Redesigning a nanobody against SdhE

A tryptophan flanked by arginines and a lysine sits on a helix near the N-terminus of SdhE, an FAD assembly factor from Pseudomonadota. That helix and the loop after it formed the main site for a 113-residue nanobody. Structures and outcomes alike were computed, not measured, with the effect of each sequence change inferred from the predicted interface.

Target sequence: MDERAVERLKWRSRRGLLELDIVFERYWKLNGGEMAAAEAKVLEALLLLPDNDLLDLVMGRARAKDAASAALVEKLKAV

Starting nanobody: QVQLQESGGGLVQAGGSLRLSCAASGNIFILGGMGWYRQAPGKEREFVAAIDYRGRLYYADSVKGRFTISRDNAKNTVYLQMNSLKPEDTAVYYCASEKEEYWGQGTQVTVSS

Structure prediction before any mutation:
Amino acid sequence: MDERAVERLKWRSRRGLLELDIVFERYWKLNGGEMAAAEAKVLEALLLLPDNDLLDLVMGRARAKDAASAALVEKLKAV
Amino acid sequence: QVQLQESGGGLVQAGGSLRLSCAASGNIFILGGMGWYRQAPGKEREFVAAIDYRGRLYYADSVKGRFTISRDNAKNTVYLQMNSLKPEDTAVYYCASEKEEYWGQGTQVTVSS
């Protein structure tokens, strides 16, 4: 995806929950302006989740439903 | 329930300027940030610019330096100032909430060469 798609995802990751916003701020610092299209698709799906559900995944209080989401959630937990 | 209403579109010559507005009404507290998208005929809708709940700004590379997004919280309105317009900017412009649950009806921007 181009830089335009990445900017949209950065915006959509700003959820207004402090812990979640900190995690995504760190994620974007590490993963920068270019990302694989497959990872972008998984992130877009995670961002469709309600804020508290996404927070629960990232804090380790819940498990992702599929392998691709689980891999990205582990990456988010590690930032 | 939230309603979003765009305004300010029109016909302008290349090099000109337009200012779009997106007014929000209803239960605005469920909105996060607000963003602008555009869709030209036969093309996919694309991200243009956004402002998040704390006022951080996001721009597509193709509009950086030419477009400025801003917000007036007292009026619950987000603005897109579009300068140095090009024919490539011709599209229907939509505003949308951060989770893309609420969309305006769109406003046409036409830039003639």
């Amino acid at each position: 995806m181009d830089e335009r798609a990445v900017e949209r995802l950065k915006w959509r990751s700003r959820r207004g929950l402090l812990e979640l916003d900190i995690v995504f701020e760190r994620y974007w610092k590490l993963n920068g302006g270019e990302m694989a299209a497959a990872e972008a698709k998984v992130l877009e799906a995670l961002l469709l989740l309600p804020d508290n559900d996404l927070l629960d995944l990232v804090m380790g209080r819940a498990r992702a439903k599929d392998a691709a989401s689980a891999a990205l959630v582990e990456k988010l937990k590690a930032v | 329930q939230v309603q979003l209403q765009e305004s300010g579109g029109g016909l302008v010559q290349a090099g000109g300027s337009l200012r779009l507005s997106c007014a929000a009404s209803g239960n605005i507290f469920i909105l996060g940030g607000m963003g602008w998208y555009r869709q030209a005929p036969g093309k996919e809708r694309e991200f243009v610019a956004a402002i998040d709940y704390r006022g951080r700004l996001y721009y597509a590379d193709s509009v950086k330096g030419r477009f400025t997004i801003s917000r007036d919280n007292a009026k619950n309105t987000v603005y897109l100032q579009m300068n140095s317009l090009k024919p490539e900017d011709t599209a229907v412009y939509y505003c949308a909430s951060e989770k893309e649950e609420y969309w305006g009806q769109g406003t046409q921007v036409t830039v003639s060469s």

Numbering runs sequentially along each chain, without an antibody scheme. Replacements were always in the nanobody, and the residues they touched belong to the target. Initially, nanobody Y37, F47, A50 and Y58 surrounded target W11, while nanobody E46, D52 and E100 paired with target R4, R14 and R8, respectively. This was the first working design.

The first design combined Y58F, A96R, E98D and E100D. In CDR2, Y58 had rested against target K10 and W11. In CDR3, A96 had grazed W11, E98 had lain against W11 and R12, and E100 had formed a salt bridge with R8. The predicted effect on binding was strongly unfavorable. No reliable pose emerged. Shorter acids may have fallen short of their partners, or the added arginine may have been repelled by this basic helix.

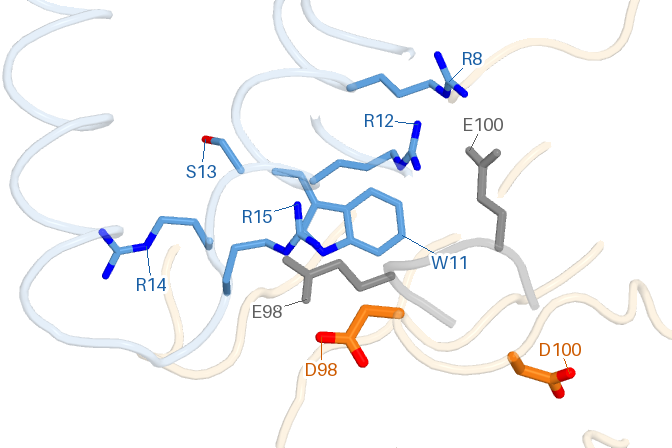
E98D and E100D overlaid on the earlier pose near target R8, W11 and R12, with old side chains gray, new ones orange and target residues blue. Each close-up shows one of several predicted models, with close polar atoms joined by dashes; some don't hold up in repeat predictions, and the text doesn't count them.

Next came D52Q, Y58H, Y59W and S97T. D52 had paired with target R14 and Y58 had covered K10 and W11, while Y59 skimmed E7 and S97 skimmed W11. This variant was expected to bind much more weakly than the working design. The complex could not be placed confidently. Losing the negative charge beside R14 was one plausible cause.

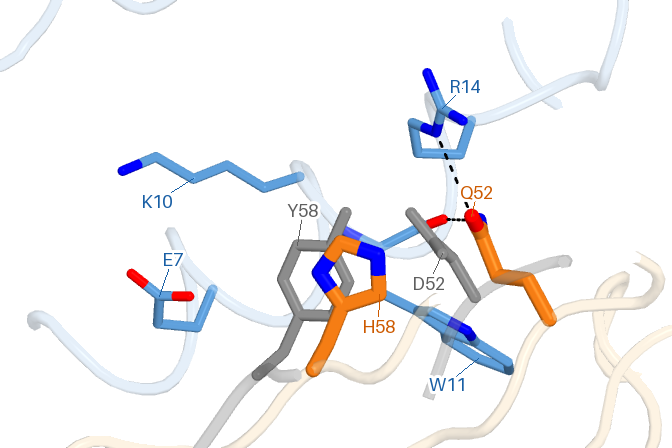
D52Q and Y58H with target E7, K10, W11 and R14.

R54G and Y58L changed a CDR2 arginine that brushed target R14 and the ring against K10 and W11. Incorporating them was predicted to reduce affinity sharply, leaving no dependable pose. Leucine lacks a flat face to lay against these side chains, though glycine could also have loosened the loop.

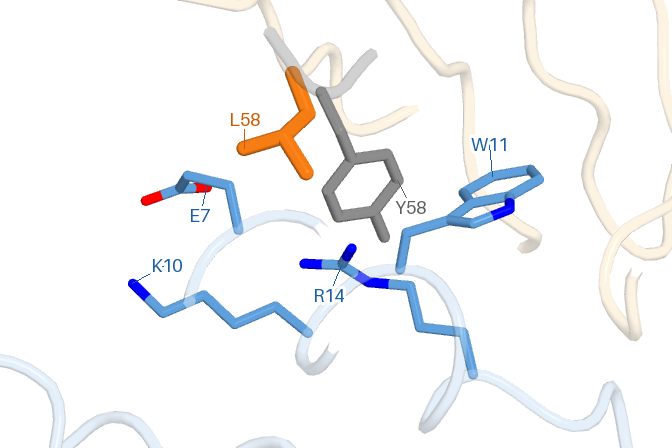
Y58L with target E7, K10, W11 and R14.

Another design carried Y53L, R56D, E98Y and E100G. Y53 had hydrogen-bonded to target D21, R56 had paired with E25, and the two glutamates had lain against R12, with E100 also bridging to R8. In the model, this sequence bound far more loosely. Its placement was uncertain, perhaps because so many polar partnerships were removed together.

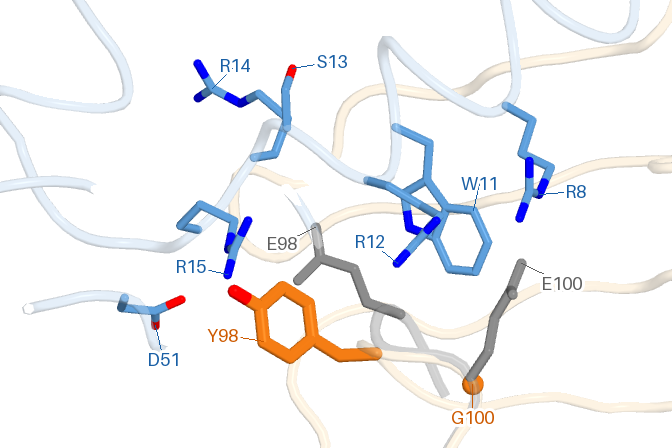
E98Y and E100G overlaid on the earlier pose near target R8, W11, R12 and R15.

Y59F and E98N altered the tyrosine at the edge of target E7 and the glutamate against W11 and R12. For this variant, binding was expected to be stronger, and it became the working design. N98 kept the earlier contacts and added a hydrogen bond to the W11 backbone, while F59 made a backbone hydrogen bond with E7. Unlike a carboxylate, an amide can donate to a backbone carbonyl, which may have helped.

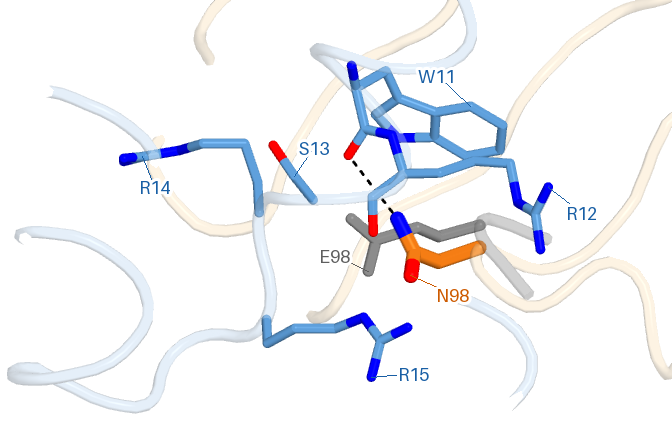
E98N with target W11, R12 and R15.

F29S, G32N, R54S and K99R followed. In CDR1, F29 and G32 had made no lasting contact. R54 had sat near the like-charged target R14, and K99 had paired with D51. The predicted effect was favorable, and all four were carried forward. N32 hydrogen-bonded to D51 and the R15 backbone, S54 hydrogen-bonded to R14, and S29 stayed clear. R99 traded the salt bridge for hydrogen bonds to the L48 and L49 backbone, lying against R15, L49 and P50. Reduced repulsion and fuller coverage of the loops could both have contributed.

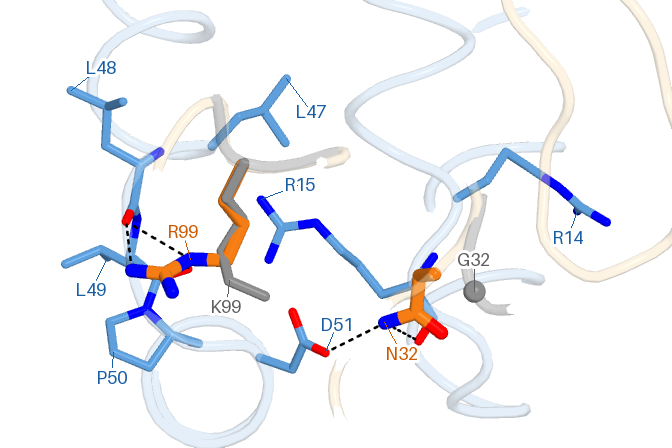
K99R and G32N with target R15, L48, L49, P50 and D51.

D52Y, Y58Q, F59W and R99Y replaced the acid at target R14, the ring on K10 and W11, the residue beside E7 and the arginine reaching L48 and L49. Much weaker binding was expected. No trustworthy pose was found, plausibly because a salt bridge, an aromatic contact and arginine's hydrogen bonds were given up at once.

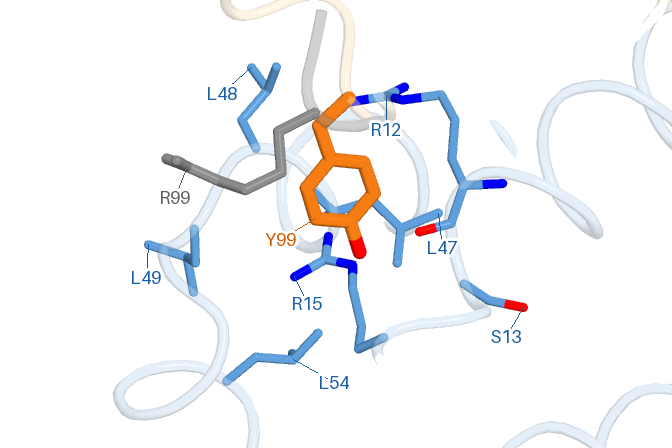
R99Y overlaid on the earlier pose near target R15, L48 and L49.

A50F and Y58K changed two residues that both touched target W11. Incorporating them was predicted to cut affinity severely, and the pose was unresolved. Phenylalanine probably crowded a space suited to alanine, and lysine would have brought positive charge beside target K10.

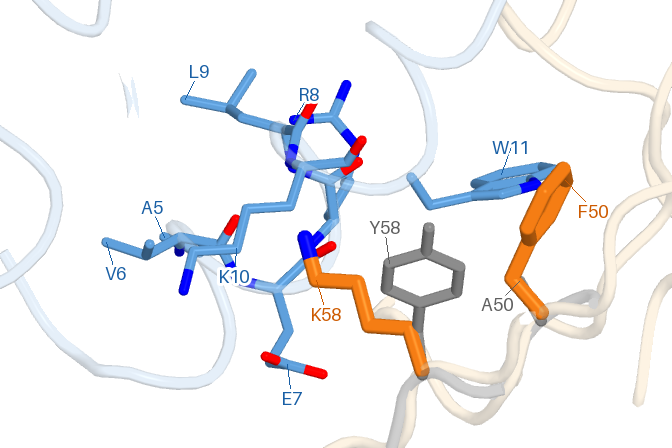
Y58K and A50F overlaid on the earlier pose near target E7, K10 and W11.

Y53W and R99P came next. Y53 had hydrogen-bonded to target R14 and D21, and R99 had spanned R15, L49 and P50. This sequence bound more loosely in the model. W53 still leaned on R14 and G16 but lost the hydrogen bonds, P99 only brushed R12, and nanobody N32 let go of R15 and D51. A weakened hold on the loops was the likely reason.

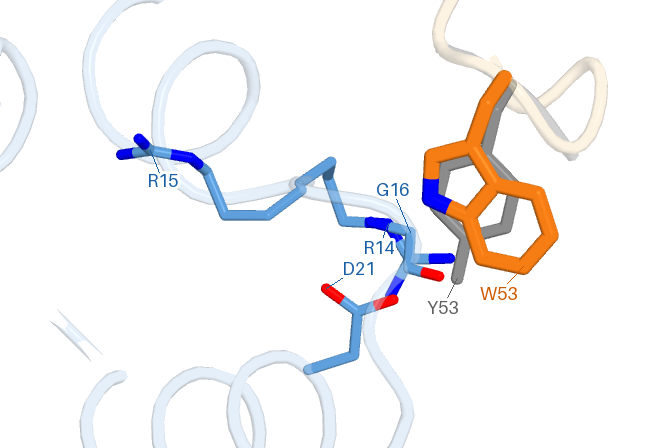
Y53W with target R14, R15, G16 and D21.

The next design held N32W, A50S, S97D and R99K. N32 had engaged target R15 and D51, A50 and S97 had bordered W11, and R99 had reached the L48 and L49 backbone. Binding was expected to be weaker than the working design's. K99 paired with D51 but left that backbone, and W32 scarcely met R15 and G16. S50 and D97 stayed beside W11, but nanobody Y37 no longer lay against R8 and W11. Looser packing may have outweighed the salt bridge.

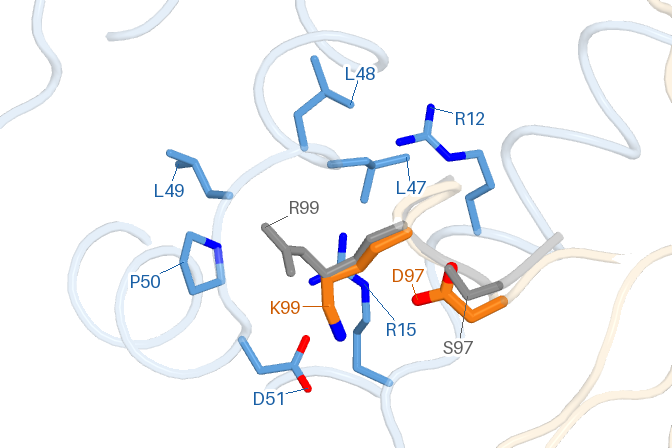
R99K and S97D with target R12, R15, L49 and D51.

N32H and Y58F changed the asparagine bonded to target R15 and D51 and the tyrosine on K10 and W11. The predicted effect was favorable, and this became the working design. H32 made no lasting contact, but F58 touched E7 and R14 as well as K10 and W11, and nanobody R99 paired with D51. Without its hydroxyl, the ring may have settled more fully against the helix. The first design had also contained Y58F, so its other replacements or its different background probably explained that loss.

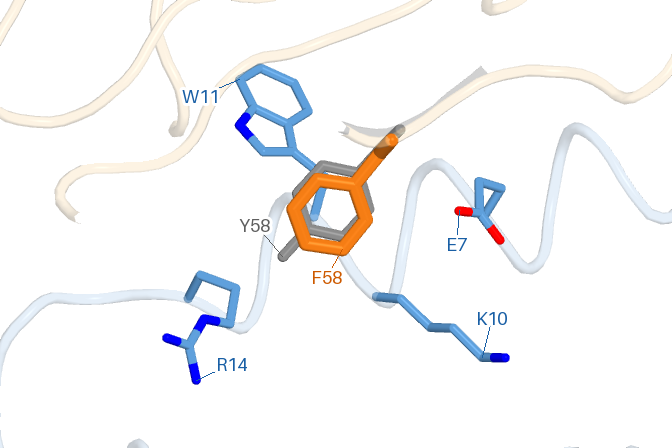
Y58F with target E7, K10, W11 and R14.

S54G and F58Y changed a serine now just skirting target R14 and the ring spanning E7, K10, W11 and R14. This variant was expected to bind more weakly. G54 lost touch with the target, and Y58 reached only K10 and W11, consistent with the hydroxyl hindering a close fit.

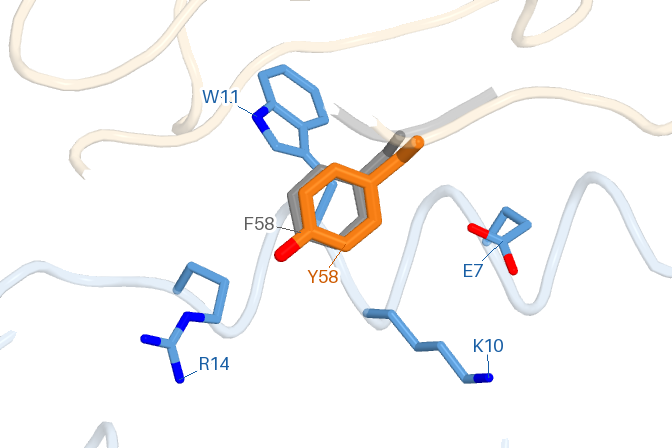
F58Y with target E7, K10, W11 and R14.

F58Y was then paired with L31I, at a CDR1 position without lasting target contact. Incorporating them was predicted to reduce affinity. I31 remained uninvolved, Y58 again lost E7 and R14, and nanobody R99 lost its salt bridge to D51. The repeated pattern suggested a preference for phenylalanine, although neither design isolated it.

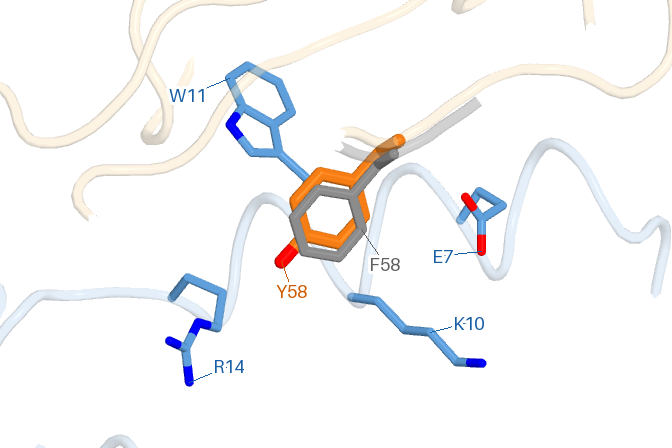
F58Y alongside target E7, K10, W11 and R14.

L31I and H32N changed two CDR1 residues, neither in steady contact with the target. The modelled sequence bound more loosely. N32 recovered its hydrogen bonds to R15 and D51, but nanobody Y37 lost R8 and nanobody I51 lost its backbone hydrogen bond with W11. Gains at the loops may have cost fit on the helix, or I31 may itself have been unfavorable.

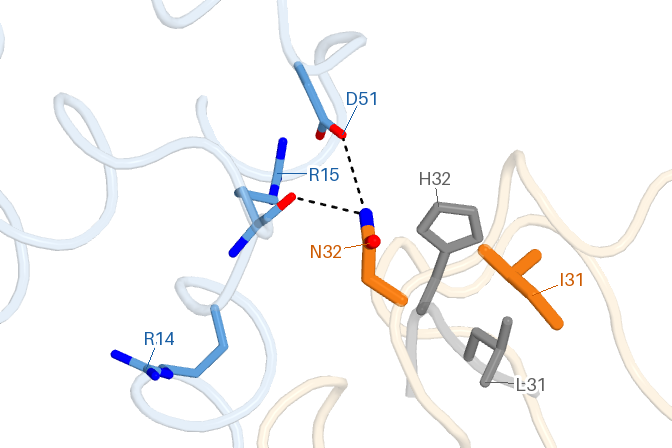
H32N and L31I with target R14, R15 and D51.

G33S, G35T, F58W and R99Q replaced two glycines at the edge of target W11, the ring beside it and the arginine paired with D51. Binding was expected to be far weaker, and no convincing pose formed. Added bulk around W11 and the lost charge were both possible causes.

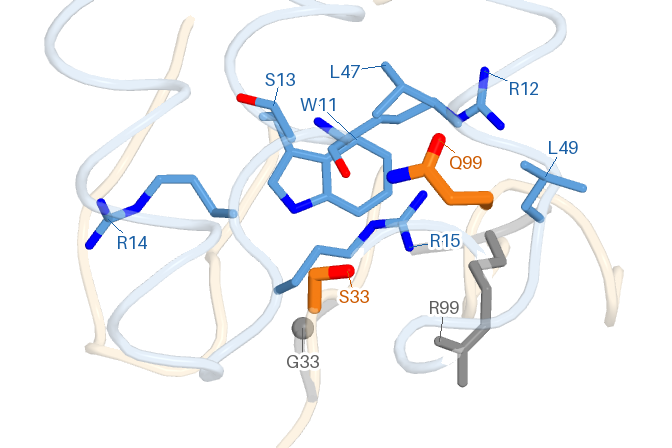
R99Q and G33S overlaid on the earlier pose near target W11, R12 and R15.

S54N and F59I altered residues that only brushed the target, S54 at R14 and F59 at E3 and E7. The predicted effect was unfavorable. N54 made no lasting contact, while I59 formed a backbone hydrogen bond with E7. These contacts did not explain the decline.

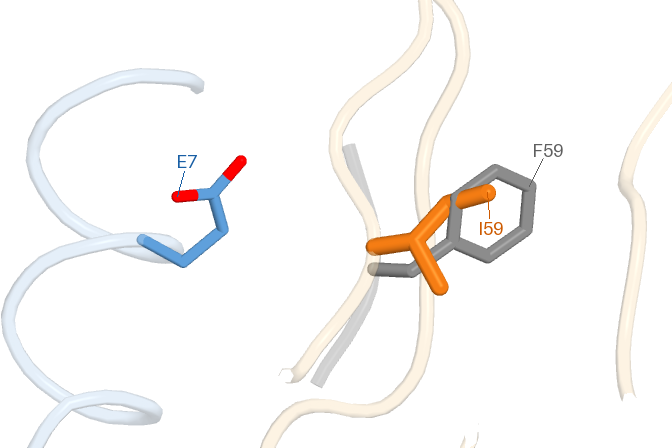
F59I with target E7.

Y53H and F58L changed the tyrosine bonded to target R14 and D21 and the ring beside W11. Much weaker binding was expected, with no credible pose. Histidine may have been too short to reach D21, and leucine again removed the flat face at position 58.

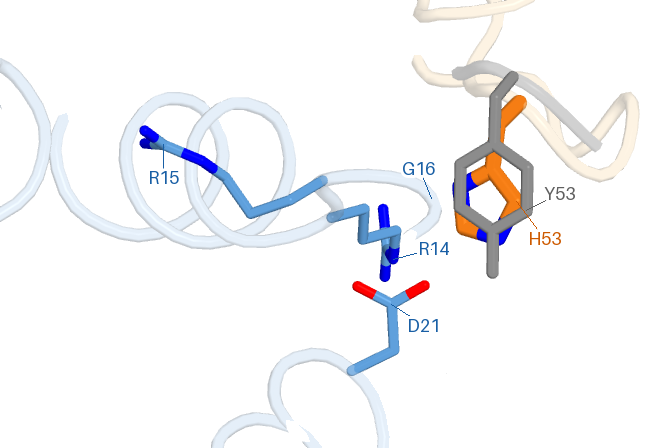
Y53H with target R14, R15, G16 and D21.

The best design was therefore the one that introduced N32H and Y58F. Relative to the start it carried F29S, G32H, R54S, Y58F, Y59F, E98N and K99R, and it was predicted to bind far better, with a confidently modelled interface.

Final nanobody: QVQLQESGGGLVQAGGSLRLSCAASGNISILHGMGWYRQAPGKEREFVAAIDYSGRLFFADSVKGRFTISRDNAKNTVYLQMNSLKPEDTAVYYCASNREEYWGQGTQVTVSS

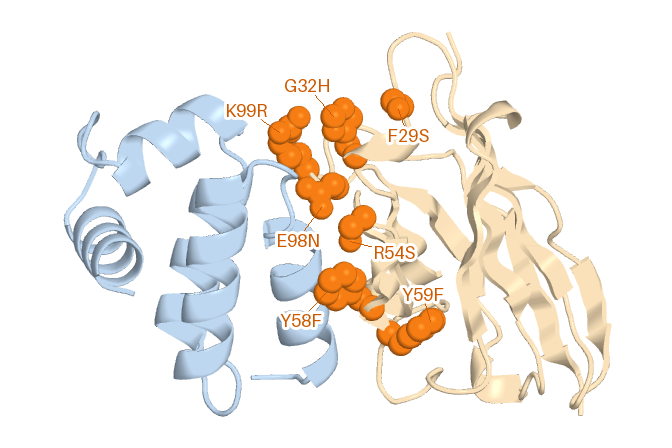
The final complex, with the target pale blue, the nanobody pale orange and side chains that differ from the start as orange spheres.

The predictions favored enclosing target W11 with aromatic nanobody residues at 37, 47 and 58, preferably phenylalanine at 58, and a small alanine at 50. They favored keeping nanobody E46, D52 and E100 opposite target R4, R14 and R8/R12, respectively, and nanobody R56 and R99 opposite target E25 and D51. Nanobody Y53 supplied hydrogen bonds to target R14 and D21, and N98 an amide for the W11 backbone. Designs fared worse when they added bulk around W11, put anything but phenylalanine or tyrosine at 58, or gave up D52, Y53 or R99. Because replacements always came in groups, these preferences remained inferences, and several framework contacts were never varied.